Scientist: What surface does this antibody Fv cover on DinI-like protein Z3305/ECs2939, from prophage CP-933V of Escherichia coli O157:H7?

The target sequence is: MRVEICIAKEKITKMPNGAVDALKEELTRRISKRYDDVEVIVKATSNDGLSVTRTADKDSAKTFVQETLKDTWESADEWFVR

The starting Fv is: VH: QVQLVQSGAEVKKPGSSVKVSCKASGYKFTNKLMHWVRQAPGQGLEWMGEINPGNGNTDYNQRFKGRVTITADESTSTAYMELSSLRSEDTAVYYCARDYNPDSFFPGIWGQGTLVTVSS VL: DIVMTQTPLSLSVTPGQPASISCRSSQSLQESPFYYMLHWYLQKPGQSPQLLIYEISFRASGVPDRFSGSGSGTDFTLKISRVEAEDVGVYYCMQDLQLPLTFGQGTKLEIK

In silico complex, binder last:
Amino acid sequence: MRVEICIAKEKITKMPNGAVDALKEELTRRISKRYDDVEVIVKATSNDGLSVTRTADKDSAKTFVQETLKDTWESADEWFVR
Amino acid sequence: QVQLVQSGAEVKKPGSSVKVSCKASGYKFTNKLMHWVRQAPGQGLEWMGEINPGNGNTDYNQRFKGRVTITADESTSTAYMELSSLRSEDTAVYYCARDYNPDSFFPGIWGQGTLVTVSS
Amino acid sequence: DIVMTQTPLSLSVTPGQPASISCRSSQSLQESPFYYMLHWYLQKPGQSPQLLIYEISFRASGVPDRFSGSGSGTDFTLKISRVEAEDVGVYYCMQDLQLPLTFGQGTKLEIK
């Protein structure tokens, strides 16, 4: 499974330092509980985006990844402590 | 738990200044923007500005025309809002509120509010 | 500044009945499929505002599932499927597409 997360450049300038790298690591950990061979790519672009590829059930996987991303950010006080 | 604890109520005369404090606990202070929002009696909510405690960058509602100054002290995890040249119309409850998520830039968790009364 | 207009400004509801609050923005709030610039707050009597729904439809932590949000473009709706006594207060929509952040004028919910 390959997950590509694009974050708008304007948004990144307001985010805490190291948040992008930390998200990549934490999201990989959470998605790997349900899917095998998970690769998470997080990059700065002009627009926000999400793509999920290299999986047989793309619609269910994309829904799961979107929900997992929101849950991951909501819990950042627990896992993203400098 | 995440808490924002504000300084106590103040009574001020027109033309003076007020400085409200907001002490944060339960999270890394530099991970979230801090917003200031006020509410006049019986009225709605008005955004005053925000600060990034990690770098000190601020954005202000131009409606206040440089009367508002927002600062943060990382060593004490405390944000401050100073409003100068007070008028009776500045009578309001002043709230601090931090971002909800690290990738969100809107008020999420709110302090208890600080009543500032401006009267002659 | 983006103007946020709520309707109704006051709502009286029998306990257990549904409620619906509308919010309209002076310009489109749709920026991307993953960042929605519309949020809802509840201010209970004598309390600070609390985040209720963020990015149109995501419930904040601890918010009961009887609260739901929907909408797009300039038209947004907050729904309460079954109003309870603890839901009384003033509901605000808010946009963060542009600075300054702006709130709707509020909708007061009362129990009939």

Colleague: It covers a largely helical surface, where hydrophobic target residues such as M15, W73 and A76 lie among charged ones, including K11, K14, E74 and D77. All structures and outcomes here are computed, not measured. Numbering is sequential along each chain and follows no antibody scheme.

Scientist: Taking that Fv as the baseline, what does heavy-chain K28→E in CDR-H1 do?

Colleague: Predicted binding is essentially unchanged. The lysine rests against target R82 despite their shared positive charge. Glutamate removes that repulsion but hardly reaches R82, so no salt bridge forms.

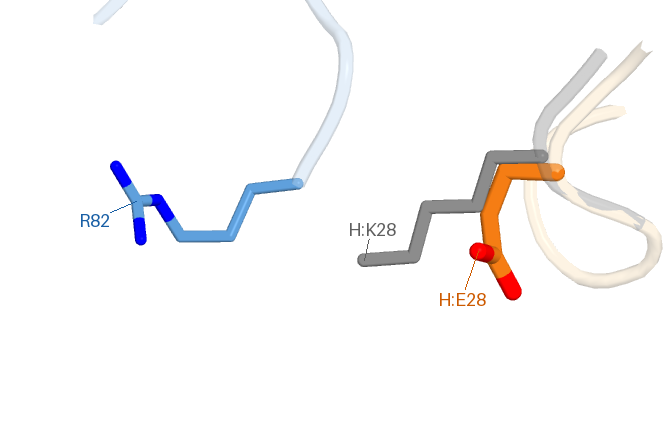
Heavy-chain K28→E beside target R82, with the old side chain gray, the new one orange and target residues blue. The close-ups each come from a single predicted structure, whose polar contacts are dashed; the text follows the consensus of the predictions, so the two can differ.

Scientist: And heavy-chain K28→T?

Colleague: It is predicted to be neutral, so the baseline stays. Threonine only grazes target F80, V81 and R82, and gains and losses elsewhere may cancel.

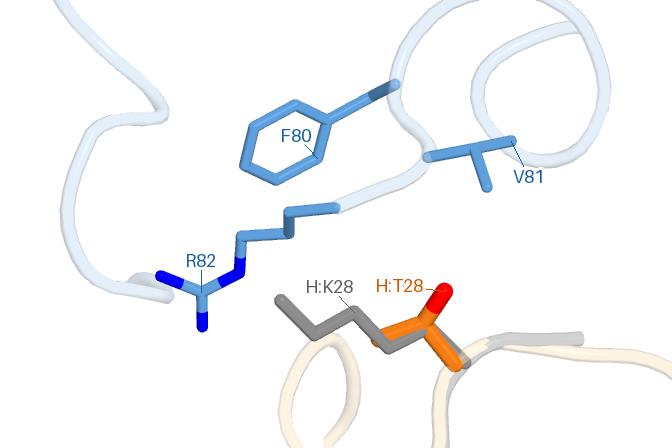
Heavy-chain K28→T with target F80, V81 and R82.

Scientist: What about heavy-chain N101→P/P102→F in CDR-H3?

Colleague: Predicted binding is greatly reduced. The original pair lies against target P16, W73, E74 and A76, whereas the mutant cannot be placed reliably. Moving a proline may reshape the loop, though neither substitution can be blamed alone.

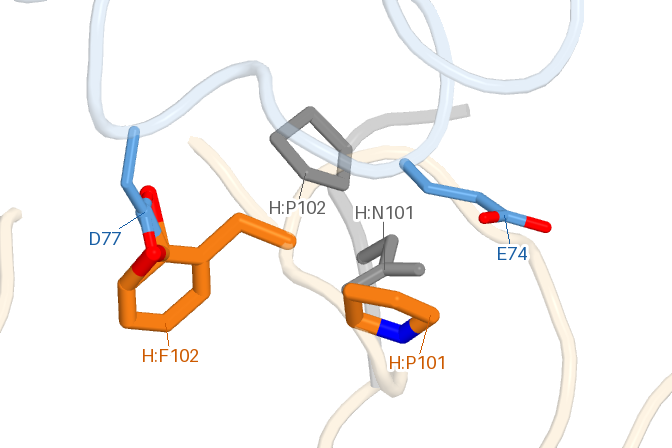
Heavy-chain N101→P/P102→F with target E74 and D77, the old binder overlaid on the new pose.

Scientist: How does heavy-chain G54→E/D103→L fare?

Colleague: It scores far above the baseline and replaces it. In CDR-H2, where glycine has no steady contact, glutamate hydrogen-bonds to target N17 and forms a salt bridge with R82. In CDR-H3, leucine gives up aspartate's salt bridge to target K11 and nestles among M15, W73, A76 and W79, a hydrophobic pocket that plausibly suits it better. The pose also shifts, and the credit cannot be divided.

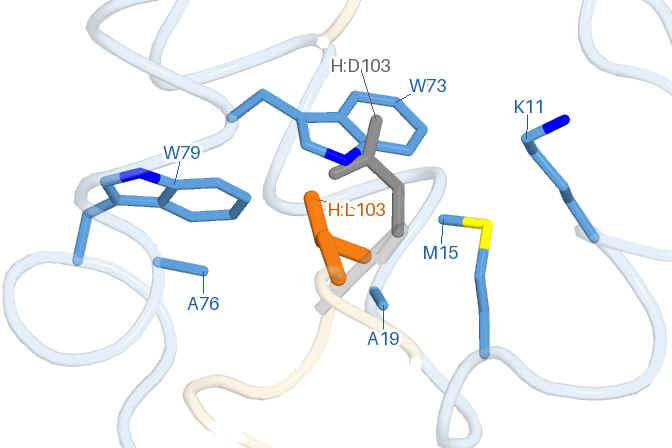
Heavy-chain D103→L with target K11, M15, W73, A76 and W79.

Scientist: What happens with heavy-chain N52→D/E54→H?

Colleague: This pair is predicted to be very damaging. Aspartate exchanges asparagine's hydrogen bond to the target T13 backbone for a salt bridge with R82. Histidine loses glutamate's bonds to target N17 and only brushes R82, losses that may outweigh the new bridge.

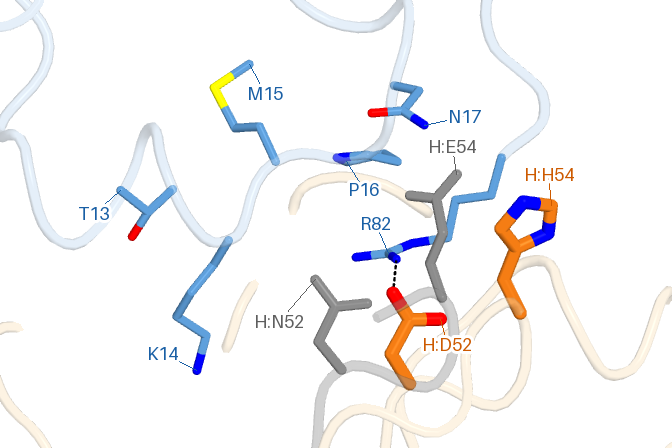
Heavy-chain N52→D/E54→H with target T13, N17 and R82.

Scientist: And heavy-chain L103→G?

Colleague: Predicted binding is sharply reduced, and no dependable pose emerges. Glycine has no side chain to replace leucine's against target M15, W73, A76 and W79, and it may also loosen the loop.

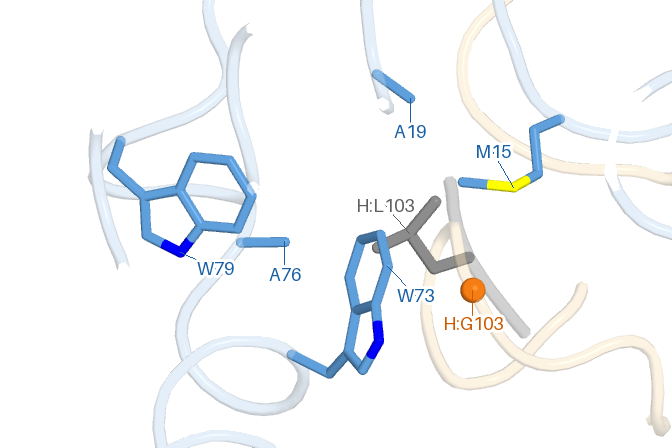
Heavy-chain L103→G with target M15, W73, A76 and W79.

Scientist: What about heavy-chain L103→W?

Colleague: That mutant scores far below the baseline. Tryptophan keeps leucine's partners and adds target P16, A19, L23 and F80, but heavy-chain T30 and N31 lose hydrogen bonds to target R82. The bulky ring may fit only by displacing other parts of the interface.

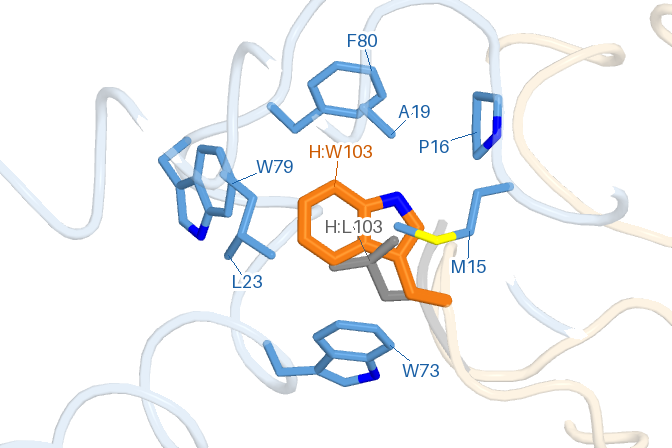
Heavy-chain L103→W with target M15, L23, W73, W79 and F80.

Scientist: How does heavy-chain P102→R/light-chain S32→Y compare?

Colleague: It is predicted to be strongly deleterious. In the baseline, proline sits against target P16, A76, D77 and F80, while the CDR-L1 serine hydrogen-bonds to target D48. Larger residues may crowd either site, but the mutant's placement is too uncertain to tell.

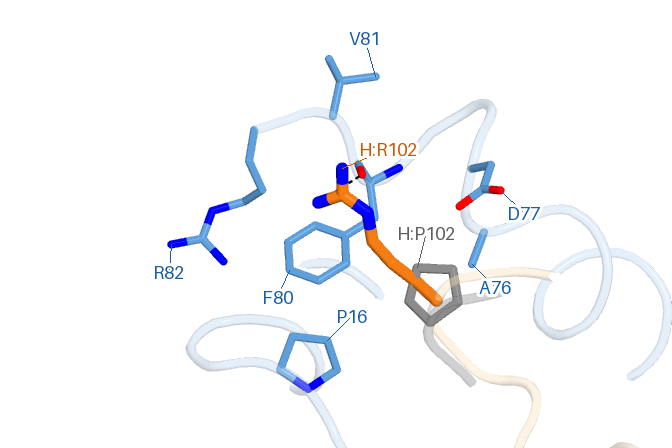
Heavy-chain P102→R with target P16, A76, D77 and F80.

Scientist: And light-chain P33→Y/F34→Q in CDR-L1?

Colleague: Predicted binding is greatly reduced. The baseline proline covers target D48, G49 and L50, and phenylalanine meets a hydrophobic patch of target I5, I7, L69 and W73. Polar glutamine probably suits that patch poorly, although the mutant has no trustworthy pose and either substitution could be responsible.

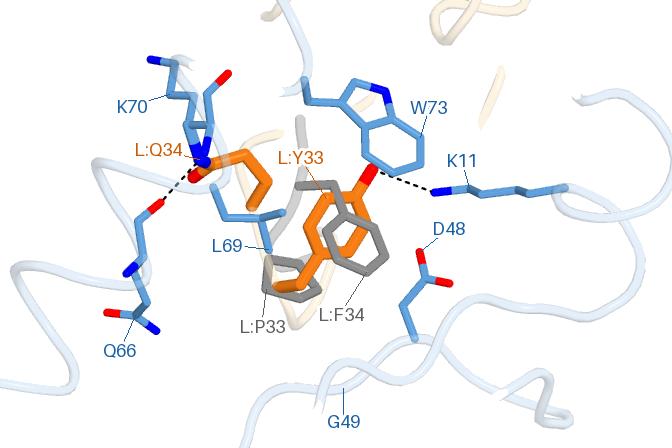
Light-chain P33→Y/F34→Q with target D48, G49, L69 and W73.

Scientist: What does heavy-chain T30→F do?

Colleague: It probably scores below the baseline and is not kept. This CDR-H1 position retains its backbone hydrogen bond to target R82 but loses the one from threonine's hydroxyl, which phenylalanine cannot supply.

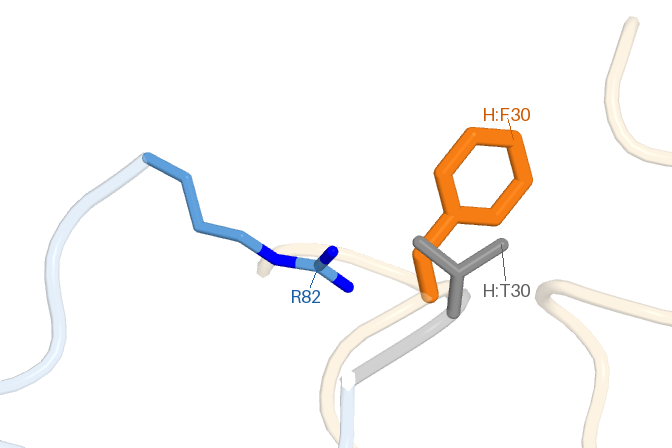
Heavy-chain T30→F with target R82.

Scientist: What about heavy-chain K28→T/light-chain F58→R?

Colleague: Predicted binding is slightly improved, and both substitutions enter the baseline. Threonine removes a positive charge near target R82 and hydrogen-bonds to its backbone. In CDR-L2, arginine preserves phenylalanine's contact with target E74 and adds salt bridges to D71 and E74. The earlier neutral result for threonine hints that arginine matters more, but it comes from a different baseline.

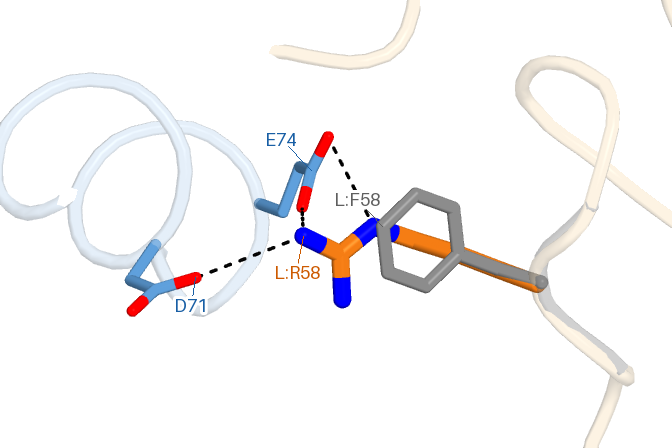
Light-chain F58→R with target D71 and E74.

Scientist: And heavy-chain K32→Y in CDR-H1?

Colleague: It is predicted to be mildly helpful and is carried forward. Lysine's salt bridge to target D77 disappears, and tyrosine scarcely meets that residue. Heavy-chain N101 and F105 gain packing against target D77 and M15 respectively, but the contacts do not clearly explain the result.

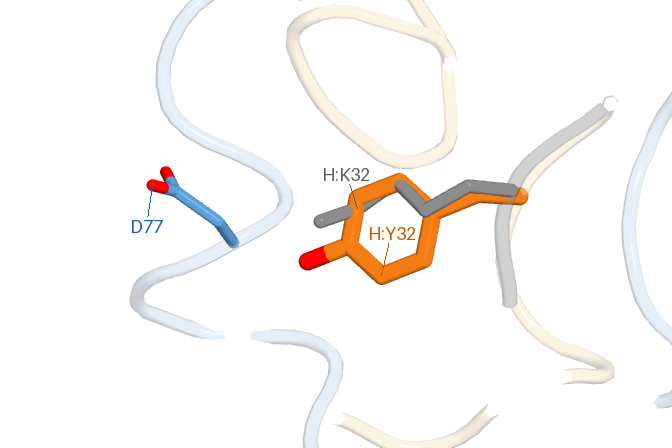
Heavy-chain K32→Y with target D77.

Scientist: How does light-chain M37→Y fare?

Colleague: Predicted binding is improved, making this mutant the baseline. Methionine at this CDR-L1 position has no consistent target contact, whereas tyrosine lies against target K11 and hydrogen-bonds to it. A ring with a hydroxyl plausibly suits lysine's hydrocarbon stem and polar tip.

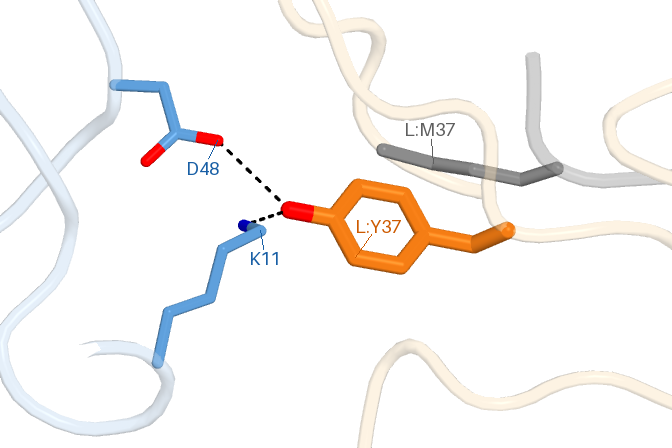
Light-chain M37→Y with target K11 and D48.

Scientist: What happens with heavy-chain L103→Y?

Colleague: The substitution is predicted to be harmful. Tyrosine extends beyond leucine's contacts to target A19, L23 and F80, hydrogen-bonding to the A19 backbone. However, heavy-chain T28 and T30 lose hydrogen bonds to target R82. As with tryptophan, extra bulk seems to disturb the fit nearby.

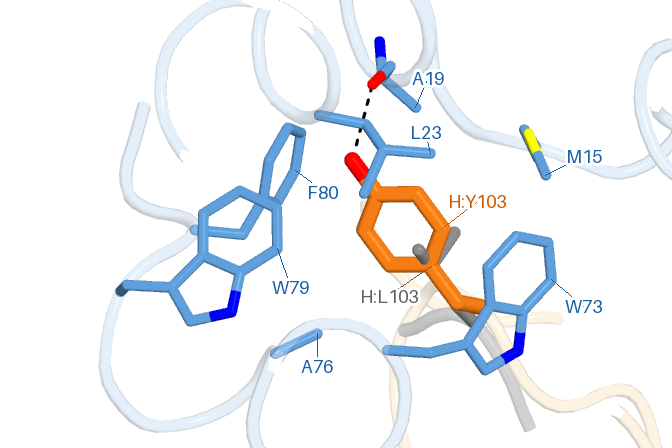
Heavy-chain L103→Y with target M15, A19, L23, W73 and F80.

Scientist: And light-chain P33→W/Y35→E?

Colleague: It scores far below the baseline. Tryptophan loses proline's packing against target D48 and G49 and its backbone hydrogen bond to Q66. Glutamate replaces a ring lying on target K11 and W73, forming polar bonds with both but bringing negative charge close to target D48. Either change could account for the drop.

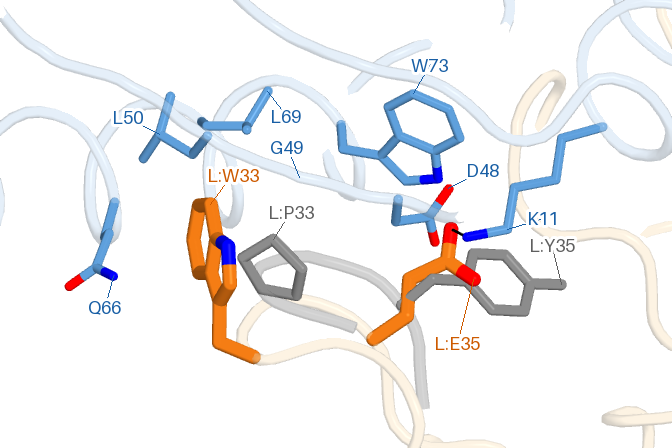
Light-chain P33→W/Y35→E with target K11, D48, G49, Q66 and W73.

Scientist: Which design ranks highest overall?

Colleague: The one combining heavy-chain K28→T/K32→Y/G54→E/D103→L with light-chain M37→Y/F58→R. Its predicted binding is greatly improved over the start, and its interface is modelled with confidence.

Its sequence is: VH: QVQLVQSGAEVKKPGSSVKVSCKASGYTFTNYLMHWVRQAPGQGLEWMGEINPENGNTDYNQRFKGRVTITADESTSTAYMELSSLRSEDTAVYYCARDYNPLSFFPGIWGQGTLVTVSS VL: DIVMTQTPLSLSVTPGQPASISCRSSQSLQESPFYYYLHWYLQKPGQSPQLLIYEISRRASGVPDRFSGSGSGTDFTLKISRVEAEDVGVYYCMQDLQLPLTFGQGTKLEIK

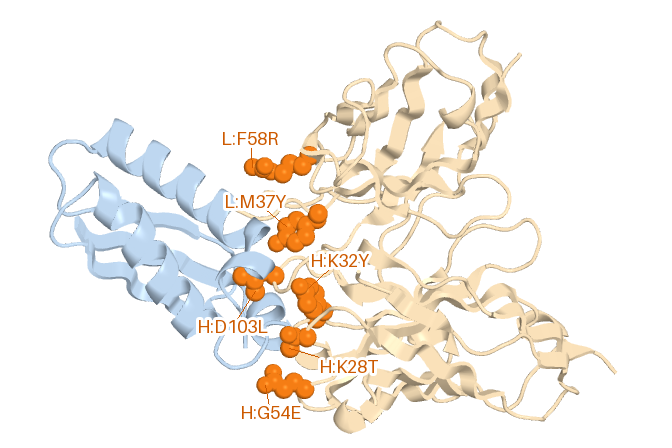
The whole final complex, with the target pale blue, the binder pale orange and side chains that differ from the start as orange spheres.

Scientist: So what does this target want from a binder?

Colleague: The predictions favor a medium-sized hydrophobic side chain at heavy-chain 103, facing target M15, W73, A76 and W79, where leucine outranks glycine, tyrosine and tryptophan. Around it, they favor matched polar partners: light-chain Y37 for target K11 and, less certainly, heavy-chain T30 for target R82. Paired substitutions also support heavy-chain E54 for target N17 and R82, and light-chain R58 for acidic target D71 and E74. Tyrosine has a slight edge over lysine at heavy-chain 32.

They also favor keeping the loop packing of heavy-chain N101 and P102 and light-chain S32 through Y35, with its prolines and aromatic rings, though that evidence comes only from double mutants. They disfavor emptying the hydrophobic pocket or overfilling it, even when a larger residue touches more of the target.